# Fitting a minibinder to dephospho-CoA kinase

A surface that mixes oily patches with charged side chains poses a double problem: a binder has to cover the hydrophobic parts without stranding nearby charges away from water. That is the task at this site on Peptostreptococcaceae dephospho-CoA kinase, and the binder is a helical protein of 78 residues.

Target sequence: MKIVGITGSIASGKSEVSKYISSKGYKITDADYISRNITKKGNIGYKVIIDNFGNVIDESGEIDRKKLSNMVFNDSKQLEKLNSLLHPLIFEEIDKNIKSFNNEKTVFLDAPLLFETMLYKKCDEIILIYCDEKTQIERIILRDNTDEEKARLIIEKQMSVEEKMKNSDYIVENNTTLDKLHFKIDEVLNMIIRD

Starting binder: MLSFIEAAKIMLSALQNGEKLSDEDFEAVFEAFRSLLEKHGSEDATDKIYEVLKSGKDPKKGIEYIQFLKFFNDDPSD

In silico complex, binder last:
């Protein structure tokens, strides 16, 4: 099984790429979804929190976010404990989700923070979705109802596109049409799948 | 206003590289976290996270608070 990471620069359109890859029948592990859902009732993170932090459940039986928040913000040891318990579970859940596709030659790992959270170490290959600075600025302004000065701030303070490119195996530009983006993704998929 | 994931990208990169954001840049980034904390956190949570992230002296603690904040983020990333 080959694990292929999908990530992108800010406003690159990575989510559209993930949708397209999924629409072609490929299996995708969504790292962000796993992280957001691990503490919901019925999941292992919920059980771990109850076992280690006592009565932090609301009237519906879900984790009481305000109660847990107050507990960990007033005691840094409790914050450290919570993270040290949950982060291994998130990593394990990502691995389980990938392995659940055991009949697949290739599984994709969709991770918007792939490089920032060390998830890239799980990947055999990495696809970087990017767009040029002008396109990033335009998309950020429209999406967030903001101005160019604020958009440039965001772009200037993230890990550089050049550094992400250096550490990625496939580079896909998304500066133009959706049809051209899909064509480029098809070419990358052909290279990944044929090997 | 920045999305949570975009603010997290900027802050995590700065903390991991040992870089300090300018005061103006930090305030723009933290505003994304403030909204989430005001919705789900205690009265003291916002101030505590602000001080930890603003100082930049302990990158591990900064990372830990951002990781904790992700558990409260209901919106899908990007």
């Amino acid at each position: 099984m080959k694990i292929v990471g999908i990530t992108g620069s800010i406003a690159s359109g990575k989510s559209e790429v993930s949708k397209y890859i999924s629409s072609k029948g490929y299996k995708i592990t969504d790292a962000d979804y796993i992280s957001r859902n691990i503490t919901k009732k019925g999941n292992i993170g919920y059980k771990v929190i109850i076992d280690n932090f006592g009565n932090v459940i609301d009237e519906s039986g879900e984790i009481d976010r305000k109660k847990l928040s107050n507990m960990v913000f007033n005691d840094s040891k409790q914050l450290e404990k919570l993270n040290s318990l949950l982060h291994p579970l998130i990593f394990e859940e990502i691995d389980k989700n990938i392995k659940s596709f055991n009949n697949e030659k290739t599984v994709f790992l969709d991770a918007p923070l792939l490089f920032e959270t060390m998830l890239y170490k799980k990947c055999d290959e990495i696809i970087l979705i990017y767009c040029d600075e002008k396109t990033q600025i335009e998309r950020i302004i429209l999406r967030d109802n903001t101005d160019e000065e604020k958009a440039r701030l965001i772009i200037e303070k993230q890990m550089s596109v050049e550094e992400k490119m250096k550490n990625s195996d496939y580079i896909v530009e998304n500066n133009t049409t959706l049809d051209k983006l899909h064509f480029k993704i098809d070419e990358v998929l052909n290279m990944i799948i044929r090997d | 206003m920045l999305s949570f994931i975009e603010a997290a990208k900027i802050m995590l990169s700065a903390l991991q590289n040992g870089e300090k954001l300018s005061d103006e840049d930090f305030e723009a980034v933290f505003e994304a976290f403030r909204s989430l904390l005001e919705k789900h956190g205690s009265e003291d949570a916002t101030d505590k996270i602000y001080e930890v992230l603003k100082s930049g002296k302990d990158p591990k603690k900064g990372i830990e608070y951002i990781q904790f904040l992700k558990f409260f983020n209901d919106d899908p990333s990007d």

Each candidate makes a few swaps in the parent sequence, meaning the best binder so far. All structures and binding effects here are computed estimates that only experiments could confirm.

## 1. D44I/E64R

Versus the parent sequence, D44I/E64R is probably a much weaker binder. Binder D44 has no lasting partner, while E64 lies against target L79 and hydrogen-bonds through its backbone to target N83. The candidate cannot be placed reliably on the target, so the cause is unclear. The parent stays.

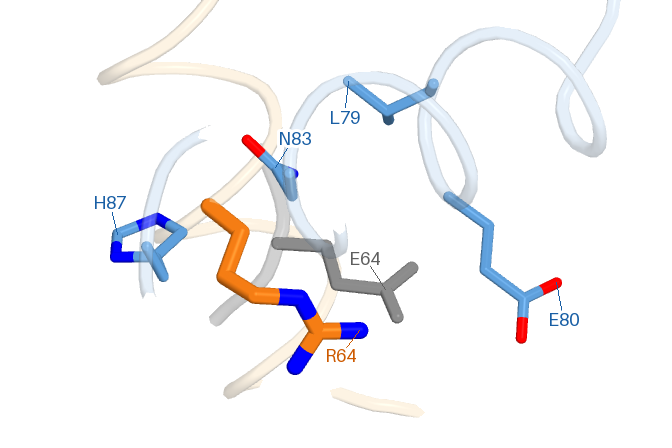
E64R overlaid on the parent's pose near target L79, E80, N83 and H87, with the old side chain gray, the new orange and the target blue. The close-ups each come from a single predicted structure, whose polar contacts are dashed; the discussion ignores those that don't recur across predictions.

## 2. S42I/A45F

S42I/A45F is estimated to boost binding. In the binder's third helix, S42 touches target N70, whereas I42 meets target K66 and S69. F45 keeps alanine's contact with target F73 and extends to S69 and N70. The larger hydrophobic side chains plausibly bury more surface together. This becomes the parent sequence.

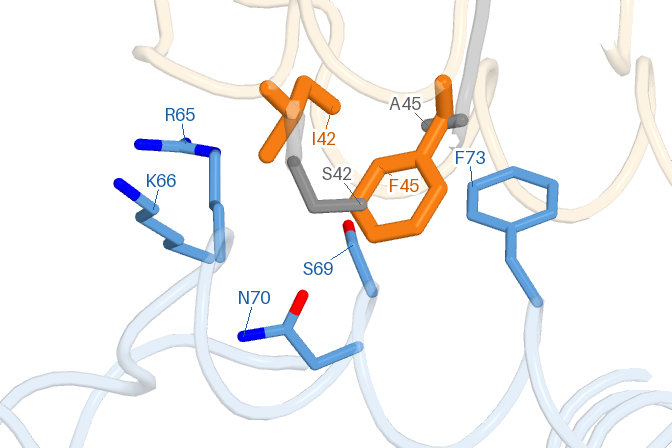
S42I/A45F with target R65, K66, S69, N70 and F73.

## 3. Q16R/F45L

The predicted outcome of Q16R/F45L is a loss of binding. Arginine moves binder position 16's hydrogen bond from the backbone of target E116 to that of F115. Leucine holds target F73 but gives up S69 and N70. Reduced coverage may be the cost, though either swap could contribute. Neither is kept.

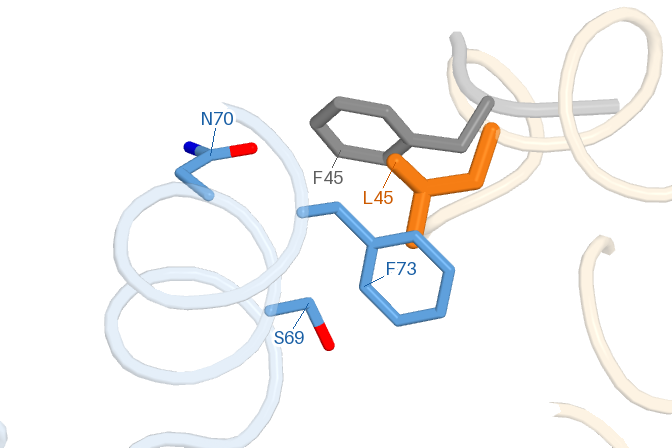
F45L beside target S69, N70 and F73.

## 4. I42Y/F72D

I42Y/F72D likely makes a far poorer binder. In the parent, I42 rests on target K66 and S69, and F72 on target R65. No dependable complex emerges for the candidate. Tyrosine might crowd its site, or aspartate might poorly replace a broad ring. Both are dropped.

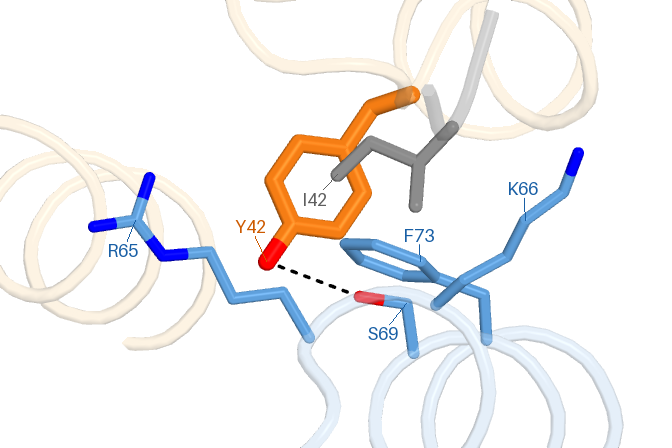
I42Y near target R65, K66, S69 and F73.

## 5. Y65N/F72L

Compared with the parent, Y65N/F72L probably binds much more weakly. The binder's fourth helix loses the rings that cover target F73 and L79 (from Y65) and target R65 (from F72). Lost packing is a reasonable guess, but the new geometry is uncertain. The parent stands.

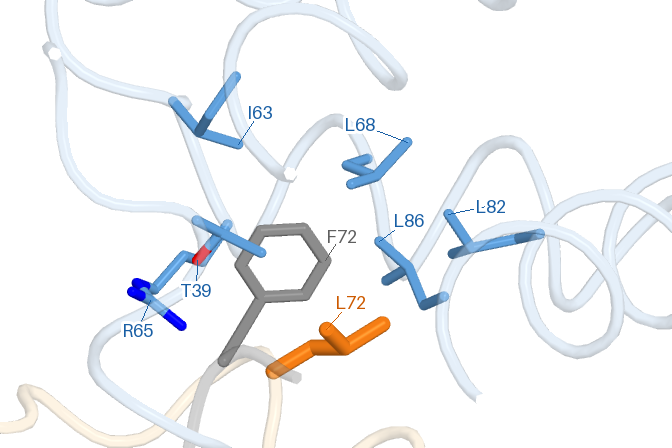
F72L among target T39, R65, L68, L82 and L86.

## 6. F71E/D78T

F71E/D78T is estimated to leave binding about unchanged. Binder F71 contacts target L86 and I90; glutamate keeps I90 and hydrogen-bonds to target S35, perhaps offsetting lost packing. At the binder's tail, threonine gives up aspartate's hydrogen bonds to target K14 and S15. Neither swap carries forward.

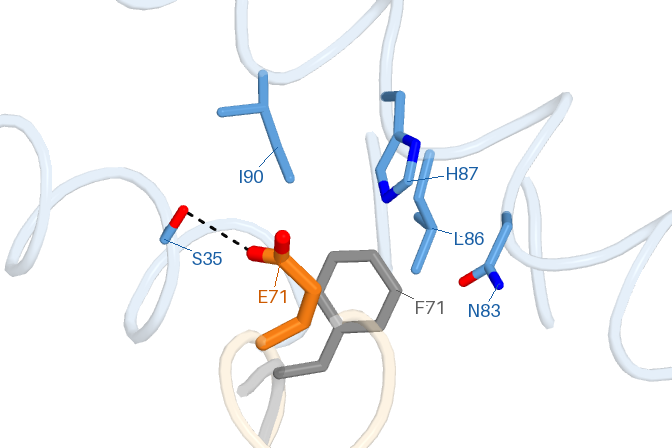
F71E with target S35, L86, H87 and I90.

## 7. I49L/F68K

The computed outcome of I49L/F68K is a large loss of binding. Binder I49 touches target F73, while F68 nestles among target L68, S69, V72, F73, L79 and L82. Burying lysine's charge there should be costly, though without a trustworthy complex this remains an inference. The parent stays.

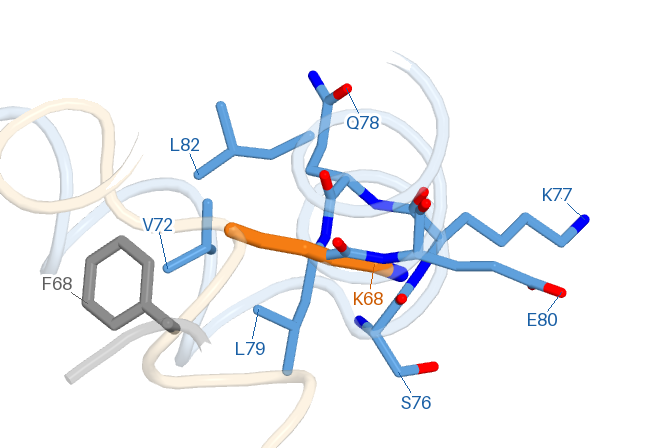
F68K overlaid on the parent's pose near target V72, L79 and L82.

## 8. I10V/I42T/I49S

I10V/I42T/I49S is likely a poorer binder. Valine trades target I10 for I154 while keeping K157. Threonine retains target K66 but loses S69, and serine lets go of target F73. Smaller, more polar side chains may weaken the third helix's grip. The candidate is set aside.

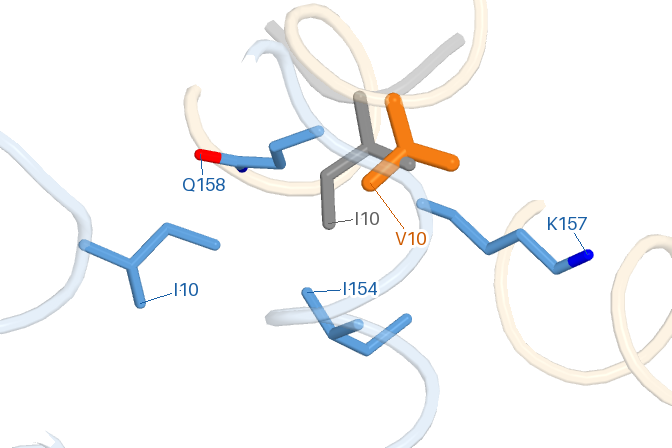
I10V near target I10, I154, K157 and Q158.

## 9. L2M/L12Y

Versus the parent sequence, L2M/L12Y is probably an equally good binder. Methionine takes over leucine's hydrophobic contact with target I154, while tyrosine loses binder L12's contact with target E116. Other contacts come and go, perhaps balancing out. The parent is retained.

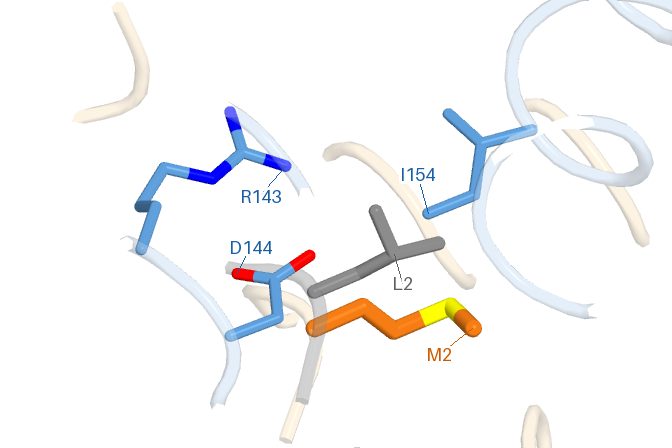
L2M beside target R143, D144 and I154.

## 10. L2F/D78E

L2F/D78E is estimated to make no real difference to binding. Phenylalanine also reaches target I154, suggesting that this spot accepts various oily shapes. Glutamate loses the binder tail's hydrogen bonds to target K14 and S15, which again seem dispensable. Neither swap is kept.

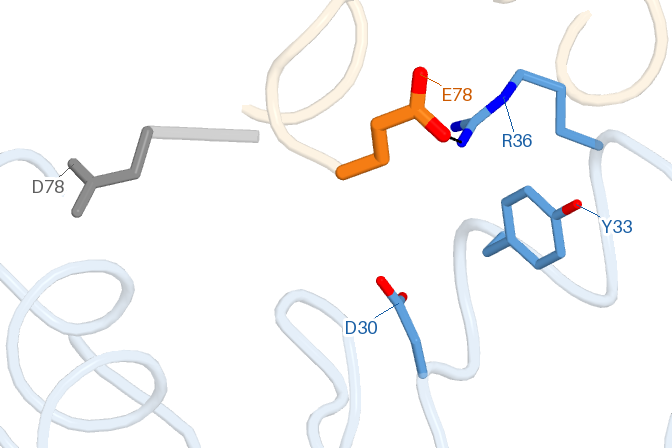
D78E near target D30, Y33 and R36, with the parent overlaid on the new pose.

## 11. E64R/F72Y

The expected result of E64R/F72Y is weaker binding. Arginine turns binder E64's like-charge encounter with target E80 into a salt bridge, and tyrosine adds hydrogen bonds to target S69 and the R65 backbone. However, position 64's backbone bond to target N83 disappears, as does binder K60's bridge to target E80. The contacts don't clearly explain the decline, and the parent stays.

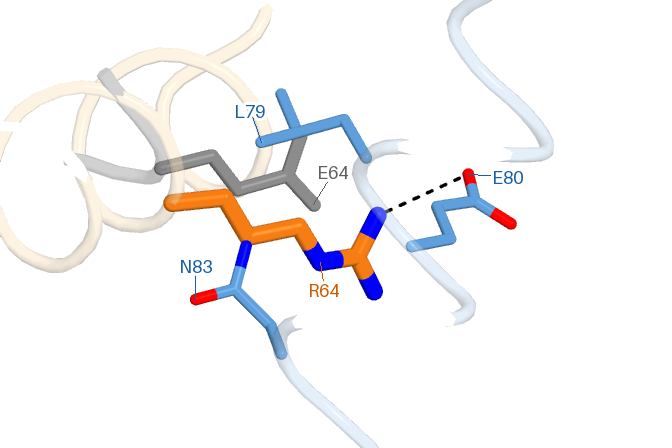
E64R with target L79, E80 and N83.

## 12. E24W/I49T/F68L

E24W/I49T/F68L likely binds far worse than the parent. Tryptophan meets target L153 as glutamate does, but threonine only grazes target F73, where isoleucine rests against it. Leucine keeps just target F73 from the pocket that binder F68 fills. An underfilled pocket is a plausible cause. All three swaps are dropped.

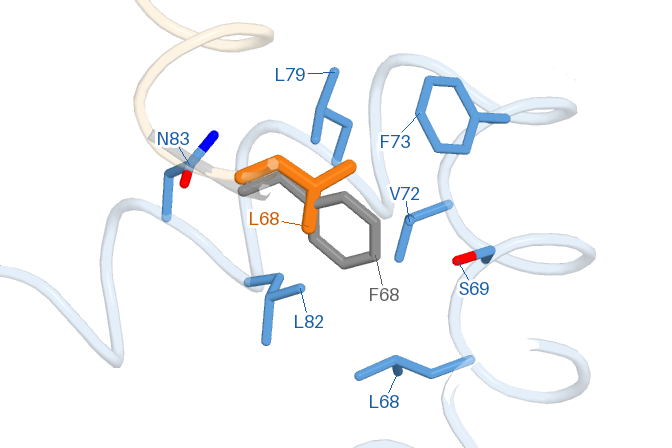
F68L among target L68, V72, F73, L79 and L82.

## 13. H40D/E64D/F71M

Against the parent sequence, H40D/E64D/F71M probably binds equally well. Binder D40 adds a salt bridge to histidine's contact with target R65, and D64 adds a hydrogen bond to target N83. Methionine keeps target L86 but loses I90. Polar gains may offset lost packing. The parent remains.

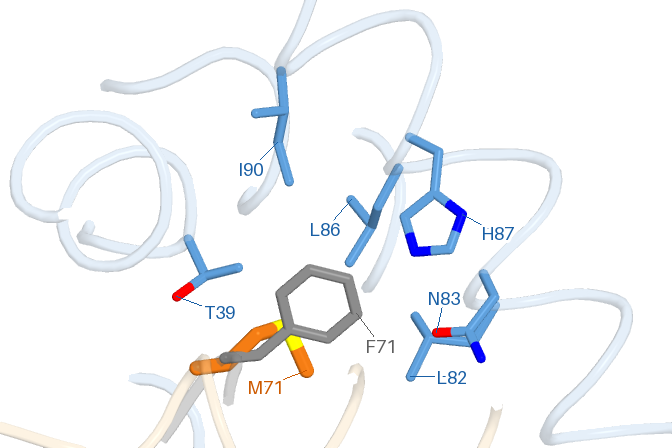
F71M near target T39, L82, L86, H87 and I90.

## 14. L21F/Y65E

L21F/Y65E is estimated to diminish binding sharply. In the parent, L21 leans on target K157, and Y65 covers target F73 and L79. The candidate's placement is unresolved, but a carboxylate would presumably suit that oily patch badly. Both swaps are discarded.

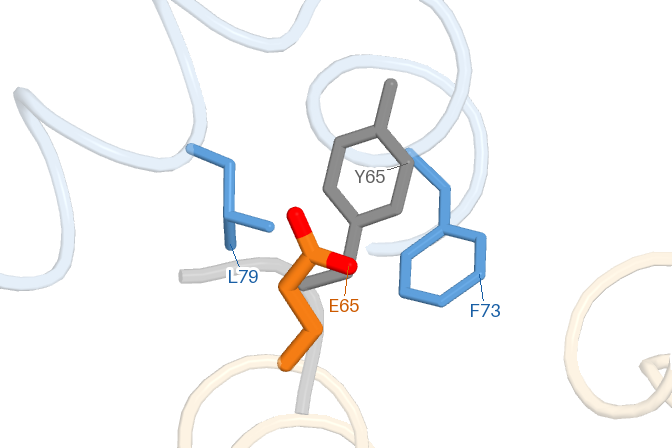
Y65E beside target F73 and L79.

## 15. H40N/D44E

The predicted outcome of H40N/D44E is a large gain in binding. Asparagine hydrogen-bonds to target R65, which histidine simply rests against. Glutamate, one carbon longer than the unpartnered aspartate, forms a salt bridge with target K66. Together they appear to match this basic patch better. This becomes the parent sequence.

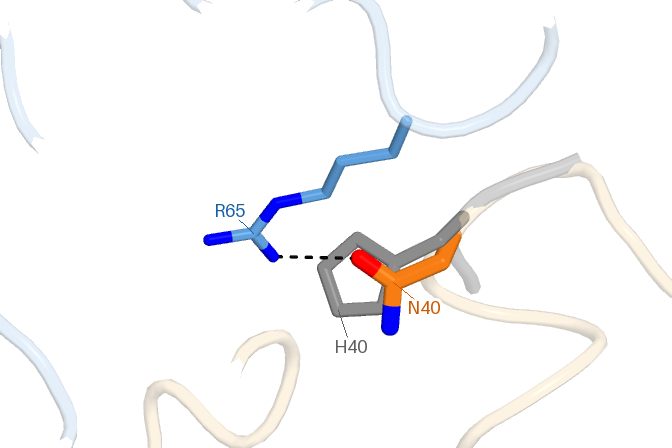
H40N with target R65.

## 16. I49L/K61L

I49L/K61L is likely on par with the parent. Binder L49 only brushes target F73, a looser contact than isoleucine's, and position 61 stays at the fringe near target S76. This tolerance points toward F68K as the trouble in candidate 7, without proving it. The parent is unchanged.

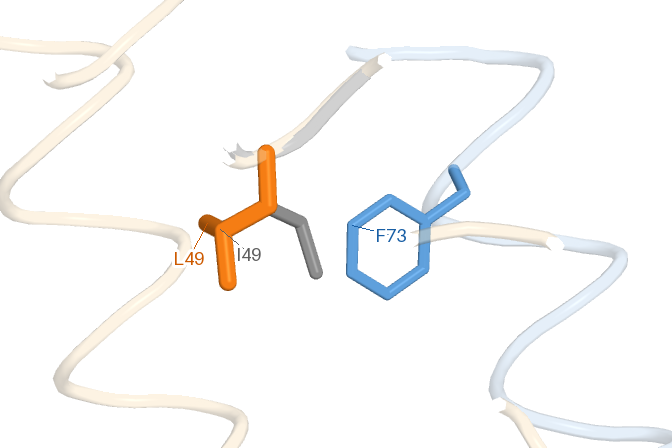
I49L beside target F73.

## 17. E24G/D25A/D75E

Versus the parent sequence, E24G/D25A/D75E is probably the stronger binder. Glycine mostly withdraws from target L153, while alanine keeps L153 but loses the salt bridge to target K157. Binder position 75 still only skims target D32 and R36. Elsewhere, binder S22 gains hydrogen bonds to target E156, and binder K9 a salt bridge to target E116, so smaller side chains may let the binder settle differently. All three swaps are kept.

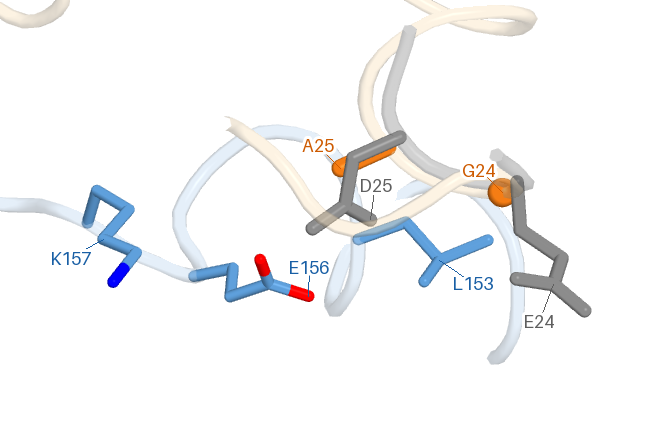
E24G/D25A near target L153, E156 and K157.

## What this target wants

Candidate 17 is the best overall and is predicted to bind far better than the start. It carries E24G/D25A/H40N/S42I/D44E/A45F/D75E.

Final binder: MLSFIEAAKIMLSALQNGEKLSDGAFEAVFEAFRSLLEKNGIEEFTDKIYEVLKSGKDPKKGIEYIQFLKFFNDEPSD

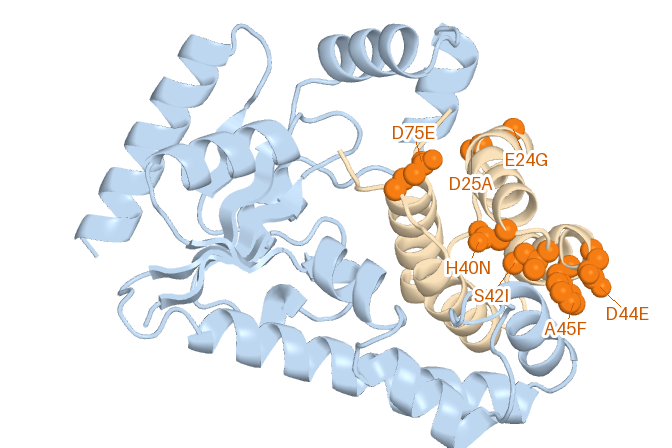
The final complex, with the target pale blue, the binder pale orange and side chains that differ from the start as orange spheres.

The predictions favor an aromatic core, with binder F45, Y65 and F68 around target F73 and its neighbors, and binder F72 against target R65. Aliphatic side chains at binder positions 42 and 49 flank it. At the rim, they favor a hydrogen-bonding asparagine at binder position 40 and a glutamate at 44, facing target R65 and K66, along with small residues at 24 and 25 near target L153. Binder positions 2, 71 and 78 appear more forgiving.

Because the swaps come in groups, these preferences are inferred. Still, the predictions argue against shrinking the core rings or replacing them with charges, and against assuming that a new salt bridge improves the interface as a whole.